# Side-chain requirements of a minibinder against calmodulin

Calmodulin, the calcium sensor of eukaryotic cells, poses a mixed chemical problem. Its surface is strongly acidic, whereas its binding clefts are hydrophobic and lined with flexible methionines, and a binder must accommodate both.

Target sequence: MADSLTEEQVSEFKEAFSLFDKDGDGEITTKELGTVMRSLGQNPSESELQDMINEVDSDNNGTIDFPEFLTMMARKMKDTDSEEEIREAFKVFDRDNNGFISAAELRHVMTSIGEKLTDDEVDEMIHEADQDGDGRIDYNEFVQLMMQK

The starting design was a 64-residue minibinder that could not be placed reliably on the target.

Starting sequence: MSKRLRKKLRSYIYAIIALKRAERNGGPDRPWDQIFAYVMSFIANGGSEEAALESYRRTLRLVQ

Predicted starting complex, target first:
């Protein structure tokens, strides 16, 4: 049977596929890939775009359809190295590298990546994560925040 | 913190993790891998489809 993806995972990947398949014709071409990459500030060569397509293009038609996209994503989701990766993410928030995330750092990072939080929302996040009451989030509290439902 | 806020935080954090993993595995010559990894993880963890590419763009400026 296929790669044990749930129906929910398939639906999520279909949404992601549609971000690249702007025309909605069911295939991602080198033109569409190039358009998306340039909108993100990249400047890939024609050869680089073709190389990316060739990595997943099992039927050799020069595009990526949804089944090929799913196969590629299933491969990428096999790698799990969460503790080191969680530490790297913590470091993005702990900008002065003191082992803690302050309310100011949390607000700064969340605003920078596109989430406008009110002061009350930032305080709520700190209070929920801050088990020892020092007004900051340490690494262990950050990990617990990530693992909660 | 509401469940809504927690999901938003996790969508960005897991997307950042996926970006860093792709950068480590593929290096700077494979930006396609980084974009895919970020967007997939962002959406899989509750991020909105509409925000995914803009979120990637802003995150890249922050971590570079």
């Amino acid at each position: 049977m296929a790669d044990s993806l749930t129906e929910e995972q398939v639906s999520e990947f279909k949404e992601a596929f549609s971000l690249f398949d702007k025309d909605g014709d069911g295939e991602i071409t080198t033109k569409e890939l190039g358009t998306v990459m340039r909108s993100l500030g990249q400047n890939p060569s024609e050869s680089e775009l073709q190389d990316m397509i060739n990595e997943v293009d099992s039927d050799n038609n020069g595009t990526i359809d949804f089944p090929e996209f799913l196969t590629m994503m299933a491969r990428k989701m096999k790698d799990t190295d969460s503790e080191e990766e969680i530490r790297e993410a913590f470091k993005v928030f702990d900008r002065d590298n003191n082992g803690f995330i302050s309310a100011a750092e949390l607000r700064h990072v969340m605003t920078s990546i596109g989430e406008k939080l009110t002061d009350d929302e930032v305080d709520e996040m700190i209070h929920e994560a801050d088990q020892d009451g020092d007004g900051r989030i340490d690494y262990n509290e950050f990990v617990q925040l990530m693992m909660q439902k | 913190m509401s469940k809504r806020l927690r999901k938003k935080l996790r969508s960005y954090i897991y997307a950042i993790i996926a970006l860093k993993r792709a950068e480590r595995n593929g290096g700077p010559d494979r930006p396609w891998d980084q974009i895919f990894a970020y967007v997939m993880s962002f959406i899989a963890n509750g991020g909105s489809e509409e925000a995914a590419l803009e979120s990637y763009r802003r995150t890249l400026r922050l971590v570079q």

In each trial, a script introduced mutations into the running best, and the variant was compared with it. All structures and changes in binding were computed, and none was checked by experiment.

## 1. P28A + T59I

Swapping in P28A + T59I gave a far stronger predicted binder, which became the running best. Ile59, in the binder's third helix, rested against target Ile113, while Ala28, in the second, made no persistent contact. Removing proline may have steadied that helix, and isoleucine suited its nonpolar neighbour, but neither mutation was tested alone.

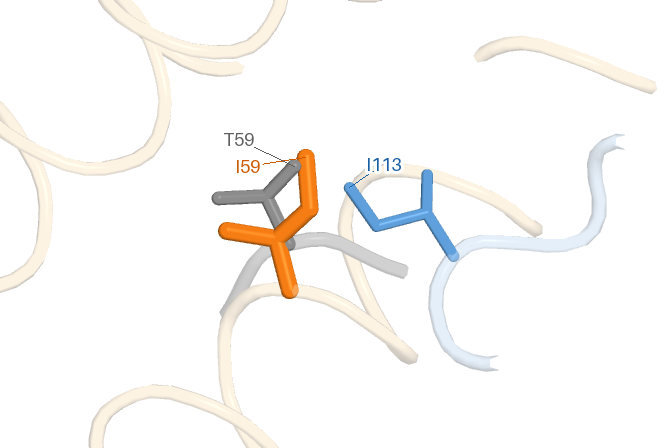
T59I beside target Ile113, with the old side chain in gray, the new one in orange and the target in blue. Dashes in these pictures mark polar contacts in a single prediction; a bond that most other predictions lack is treated as absent in the text.

## 2. M1V + W32V

In predicted binding, the M1V + W32V variant was severely impaired. Binder Trp32 had lain among target Met52, Val56, Ile64, Met72 and Met73, hydrogen-bonding to the Met52 backbone. Valine reached only target Met37 and Met52 and could not form that bond. Since binder residue 1 grazed target Glu124 in either form, an underfilled pocket was the likelier cause.

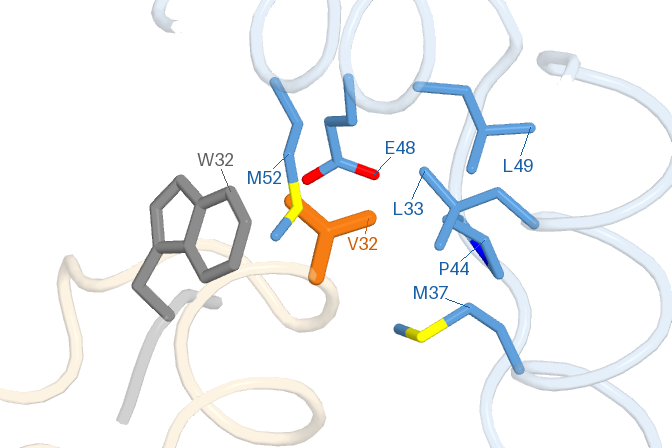
W32V near target Met37, Pro44 and Met52, with the old binder superposed on the new pose.

## 3. R10K + Y56V

The computed verdict on R10K + Y56V was much worse binding. Binder Arg10 had hydrogen-bonded to the backbone of target Leu145 and Gln148, whereas lysine bonded to that of Met146. Val56 still met target Leu40, though with a smaller side chain than tyrosine. Binder Tyr38 and Arg58 also lost contacts, suggesting a wider disturbance.

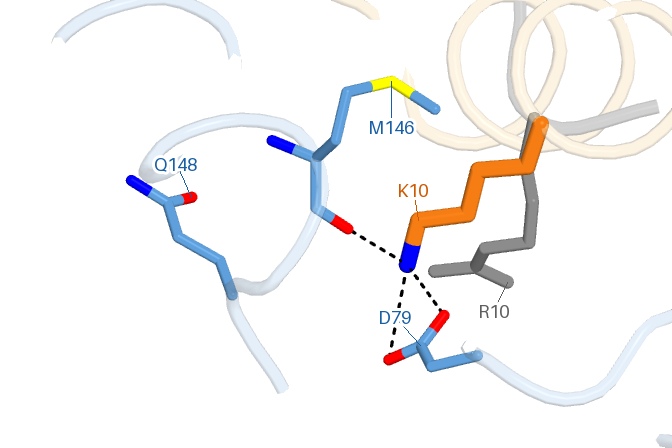
R10K near target Asp79, Met146 and Gln148, with the old binder superposed on the new pose.

## 4. M1V + S55F

With M1V + S55F, the design ended up a weaker predicted binder. Met1 and Ser55 had only brushed the target, whereas Val1 met target Glu128 and Phe55 covered target Ile113, Gly114 and Glu115. Binder Arg58 no longer leaned on target Ser112, perhaps because the ring crowded it, but the contacts did not clearly explain the decline.

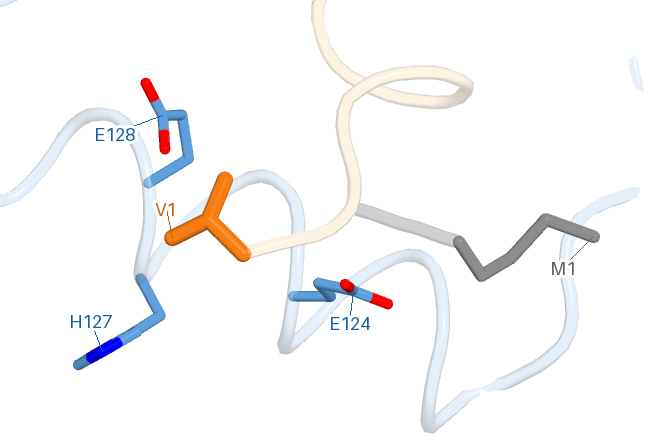
M1V near target Glu124, His127 and Glu128, with the old binder superposed on the new pose.

## 5. M1Y + E49M

Modelled binding of the M1Y + E49M variant was greatly impaired, and its position on the target became uncertain. Binder Glu49 had touched target Leu19 and formed a salt bridge with Lys22, which neutral methionine could not supply. That loss may have mattered, as may the bulky tyrosine replacing the lightly engaged Met1.

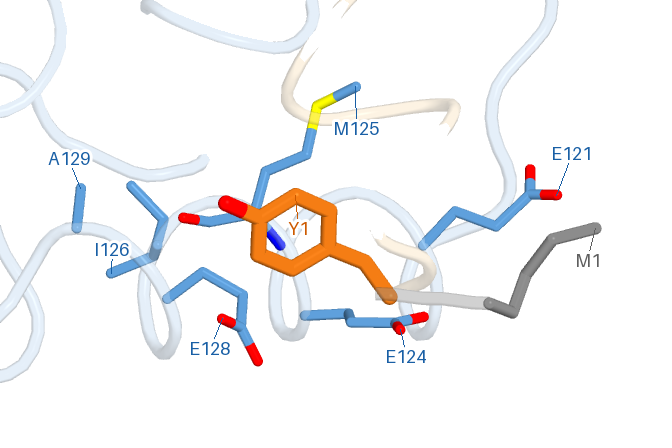
M1Y near target Glu124, Met125 and Glu128, with the variant superposed on the earlier pose.

## 6. L9M + F42Y

For L9M + F42Y, the predicted verdict was sharply worsened binding. Leu9, in the binder's first helix, had sat among target Phe93, Met110, Met125 and Leu145, and methionine exchanged Met110 for Leu106. Binder Phe42 had lain against target Glu15, Ala16 and Leu19, whereas tyrosine found no lasting partner. Either the altered pocket fit or this detachment could have been responsible.

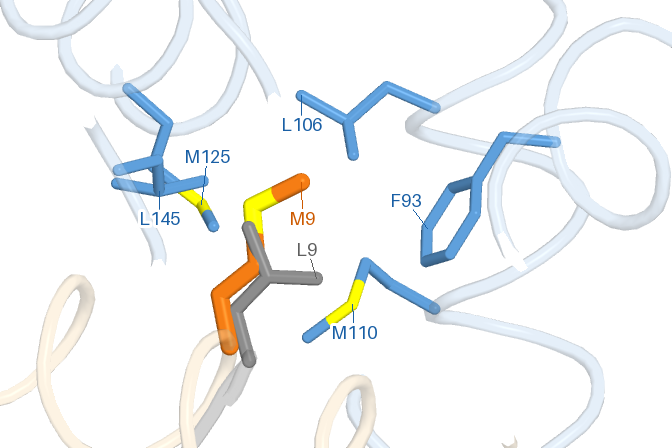
L9M among target Phe93, Leu106, Met110, Met125 and Leu145.

## 7. D33W + F36D

Introducing D33W + F36D left a weaker binder in the model. Trp33 lost the salt bridge from Asp33 to target Lys76 and made no stable contact. Asp36 took over that bridge but gave up the contacts of Phe36 with target Phe13 and Met77. The relocated charge apparently did not compensate for the lost hydrophobic surface.

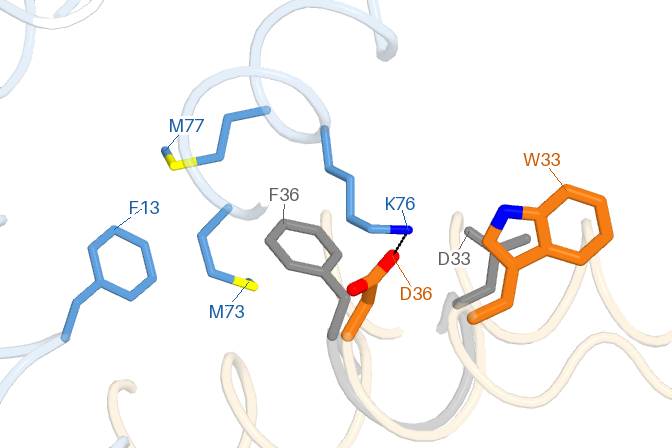
D33W + F36D near target Phe13, Met73, Lys76 and Met77.

## 8. R10I + P31L

In predicted binding, the R10I + P31L variant was improved, and it became the running best. Ile10 traded arginine's hydrogen bonds to the target backbone for close contact with target Leu145, Met146 and Lys149. Leu31 kept proline's contact with target Met52 and added Met37, while binder Tyr14 gained a hydrogen bond to target Lys149. Both aliphatic side chains plausibly suited their methionine neighbours, although their contributions could not be separated.

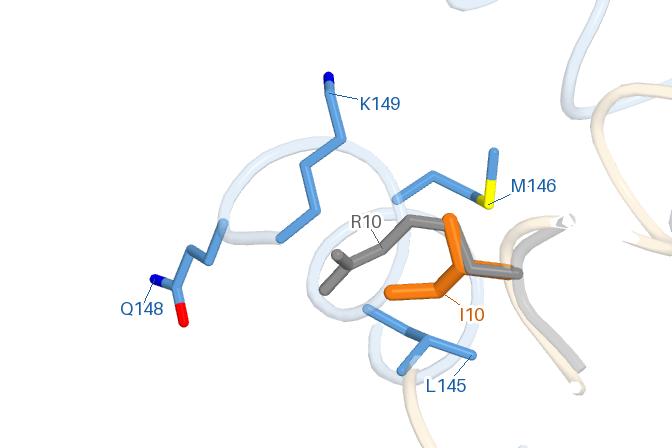
R10I beside target Leu145, Met146, Gln148 and Lys149.

## 9. I17Y + W32L

The computed verdict on I17Y + W32L was worse binding. Tyr17 retained isoleucine's target partners, Thr80, Glu85, Ile86 and Ala89. Leu32 touched target Met52, Met72 and Lys76 but lost Val56, Ile64, Met73 and the backbone hydrogen bond. Like valine, leucine seemed too small to replace tryptophan, though the larger residue at position 17 may also have carried a cost.

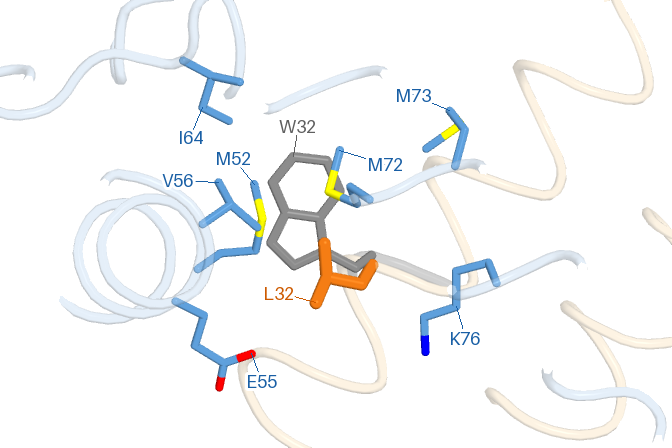
W32L near target Met52, Val56, Ile64, Met72, Met73 and Lys76.

## 10. I17V + I59T

Swapping in I17V + I59T gave a design predicted to bind much like the running best, which was retained. Val17 kept target Thr80 and Glu85 but no longer reached Ile86 or Ala89, and Thr59 only skimmed target Ile113. The lost contacts therefore appeared dispensable in this background. This hinted, without proof, that P28A had mattered more in the first trial.

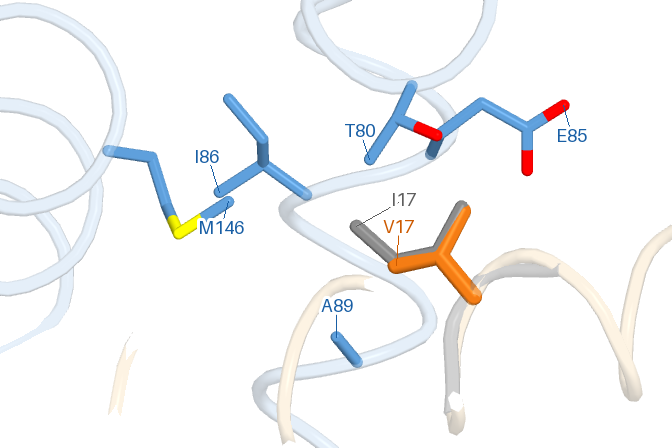
I17V near target Thr80, Glu85, Ile86 and Ala89.

## 11. K8G + L53V

Modelled binding of the K8G + L53V variant was impaired. Binder Lys8 had formed a salt bridge with target Glu115 and lain along Met125. Glycine removed these interactions and may also have loosened the helix. Val53 merely grazed target Ser39 and Leu40, where leucine had rested on Ser39, so both truncations could have contributed.

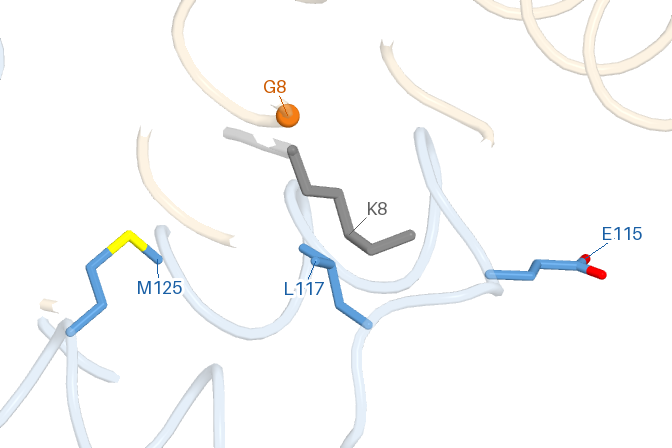
K8G near target Glu115, Leu117 and Met125.

## 12. Y12H + K20F

For Y12H + K20F, predicted binding held about steady, and the mutations were not carried forward. His12 reproduced tyrosine's contacts with target Met110, Ile113 and Glu115, including the hydrogen bond to Glu115, suggesting that either polar ring could serve. Phe20, like lysine, touched target Glu88 and also reached Val92, but binder Ile16 lost its own contact with that valine, possibly cancelling any gain.

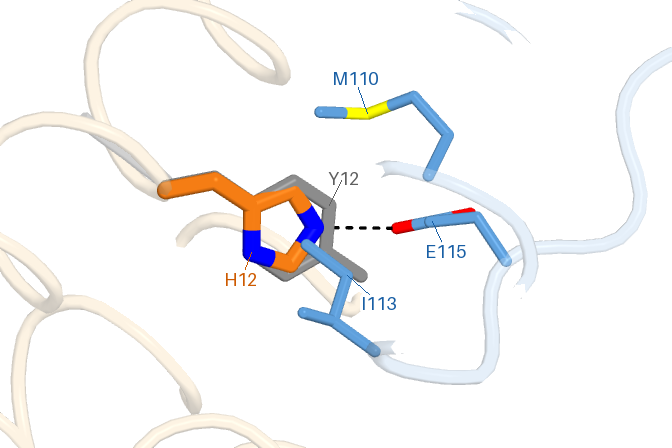
Y12H beside target Met110, Ile113 and Glu115.

## 13. R4G + F36E

With R4G + F36E, the design ended up a far weaker predicted binder and could no longer be placed reliably. Binder Arg4 had made no lasting contact, whereas Phe36 had lain against target Lys76 and Met77. As with F36D, a carboxylate probably made a poor substitute for the aromatic ring, although glycine may also have destabilized the first helix.

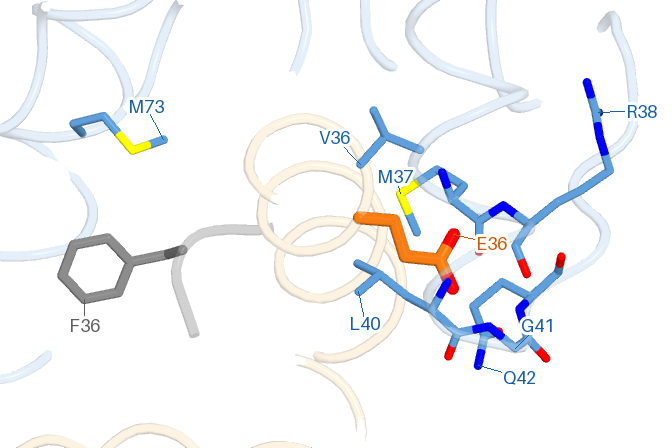
F36E near target Val36, Met37, Leu40 and Met73, with the variant superposed on the earlier pose.

## 14. R4Y + R6L

In computed binding, the R4Y + R6L variant was impaired. Binder residue 4 remained without a partner, while Leu6 kept arginine's contact with target Leu145 and added Glu128. These local contacts did not explain the result. Removing positive charge may have reduced attraction to the acidic target, and more distant links from binder Tyr14 and Arg21 to target Asp81 and Asp79, respectively, also weakened.

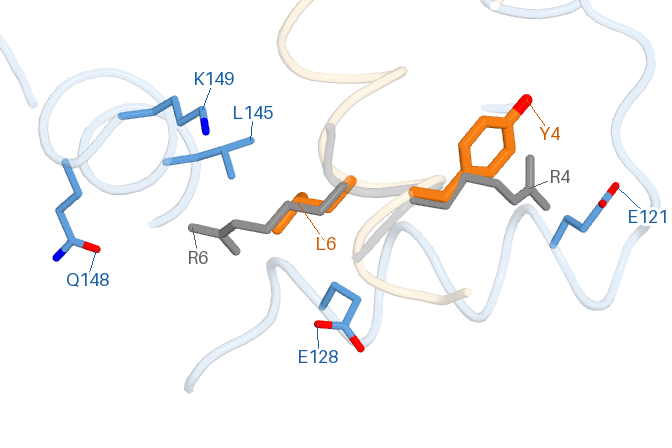
R4Y + R6L near target Glu121, Glu128, Leu145 and Gln148.

## 15. L31F + F42Y

The predicted verdict on L31F + F42Y was essentially unchanged binding, so the running best stood. Phe31 extended beyond target Met37 and Met52 to Gln42, Pro44 and Glu48, while Tyr42 kept target Ala16 and Leu19 but lost Glu15. The tolerance of F42Y here cast suspicion on L9M in trial 6, although the backgrounds differed and Phe31 could have masked a cost.

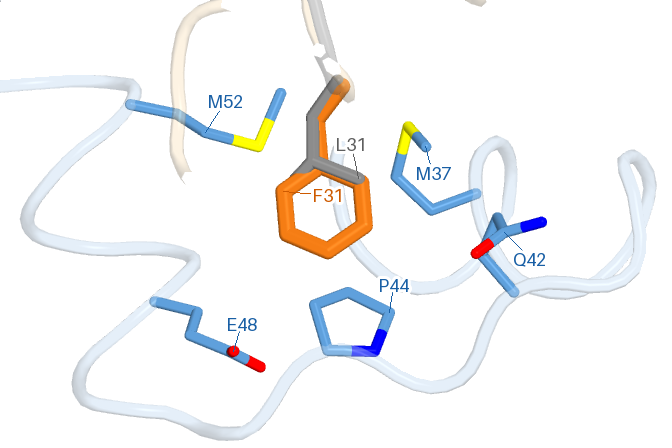
L31F among target Met37, Gln42, Pro44, Glu48 and Met52.

## 16. L5K + I10W

Introducing L5K + I10W produced a weaker predicted binder. Binder Leu5 had spanned target Glu121, Glu124 and Met125, whereas lysine engaged only Glu121, forming a salt bridge. Trp10 kept isoleucine's partners, but binder Arg6 and Leu9 lost target Leu145, and binder Tyr14 lost target Met146. Reduced nonpolar contact at position 5 and crowding by the indole were both plausible causes.

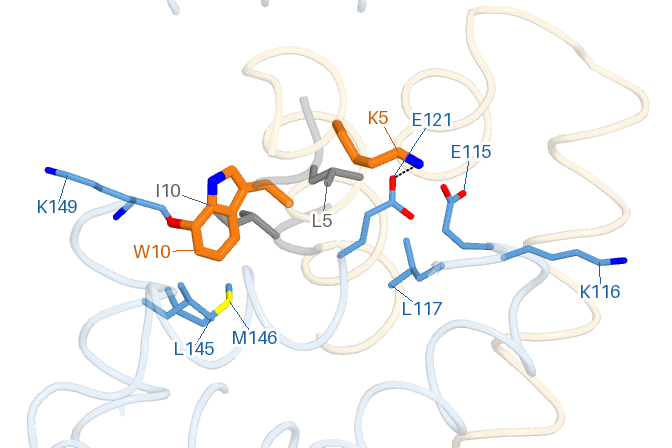
L5K + I10W near target Glu121, Leu145, Met146 and Lys149.

## The resulting design and its interface

The best design overall came from trial 8 and carried R10I + P28A + P31L + T59I. It was predicted to bind far better than the starting design, through a confidently modelled interface.

Final sequence: MSKRLRKKLISYIYAIIALKRAERNGGADRLWDQIFAYVMSFIANGGSEEAALESYRRILRLVQ

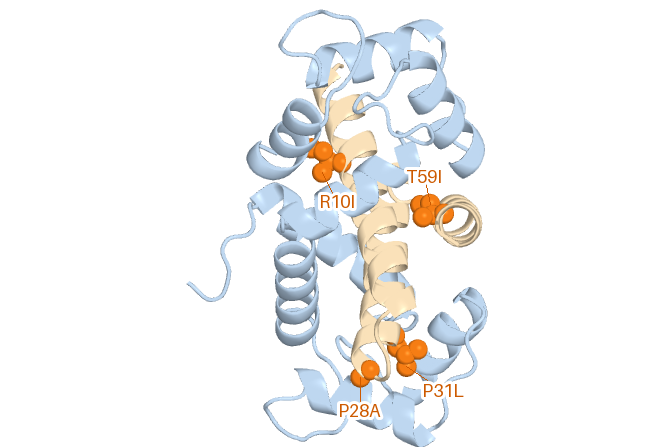
The final complex, with calmodulin in pale blue, the binder in pale orange and the side chains of R10I + P28A + P31L + T59I as orange spheres.

The predictions favored a binder that presented hydrophobic side chains to both lobes of calmodulin. Binder Leu9, Ile10, Ile13 and Ile16 faced the C-terminal lobe, while Leu31, Trp32, Ile35, Phe36, Val39 and Phe42 faced the N-terminal lobe. Because mutations came in pairs, individual preferences remained inferences. The best supported were a large aromatic ring at position 32 and a nonpolar residue at 36, followed by aliphatic residues at 5, 9 and 10 and the replacement of proline at 28 and 31. Position 12 accepted either polar ring tested, and position 31 either leucine or phenylalanine.

Around this core, the predictions favored keeping the salt bridges from binder Lys8 and Glu49 to target Glu115 and Lys22, respectively, along with the arginines early in the first helix. They disfavored variants that shrank Trp32, placed an acid at position 36, put glycine in the first helix or traded hydrophobic contact for a new salt bridge.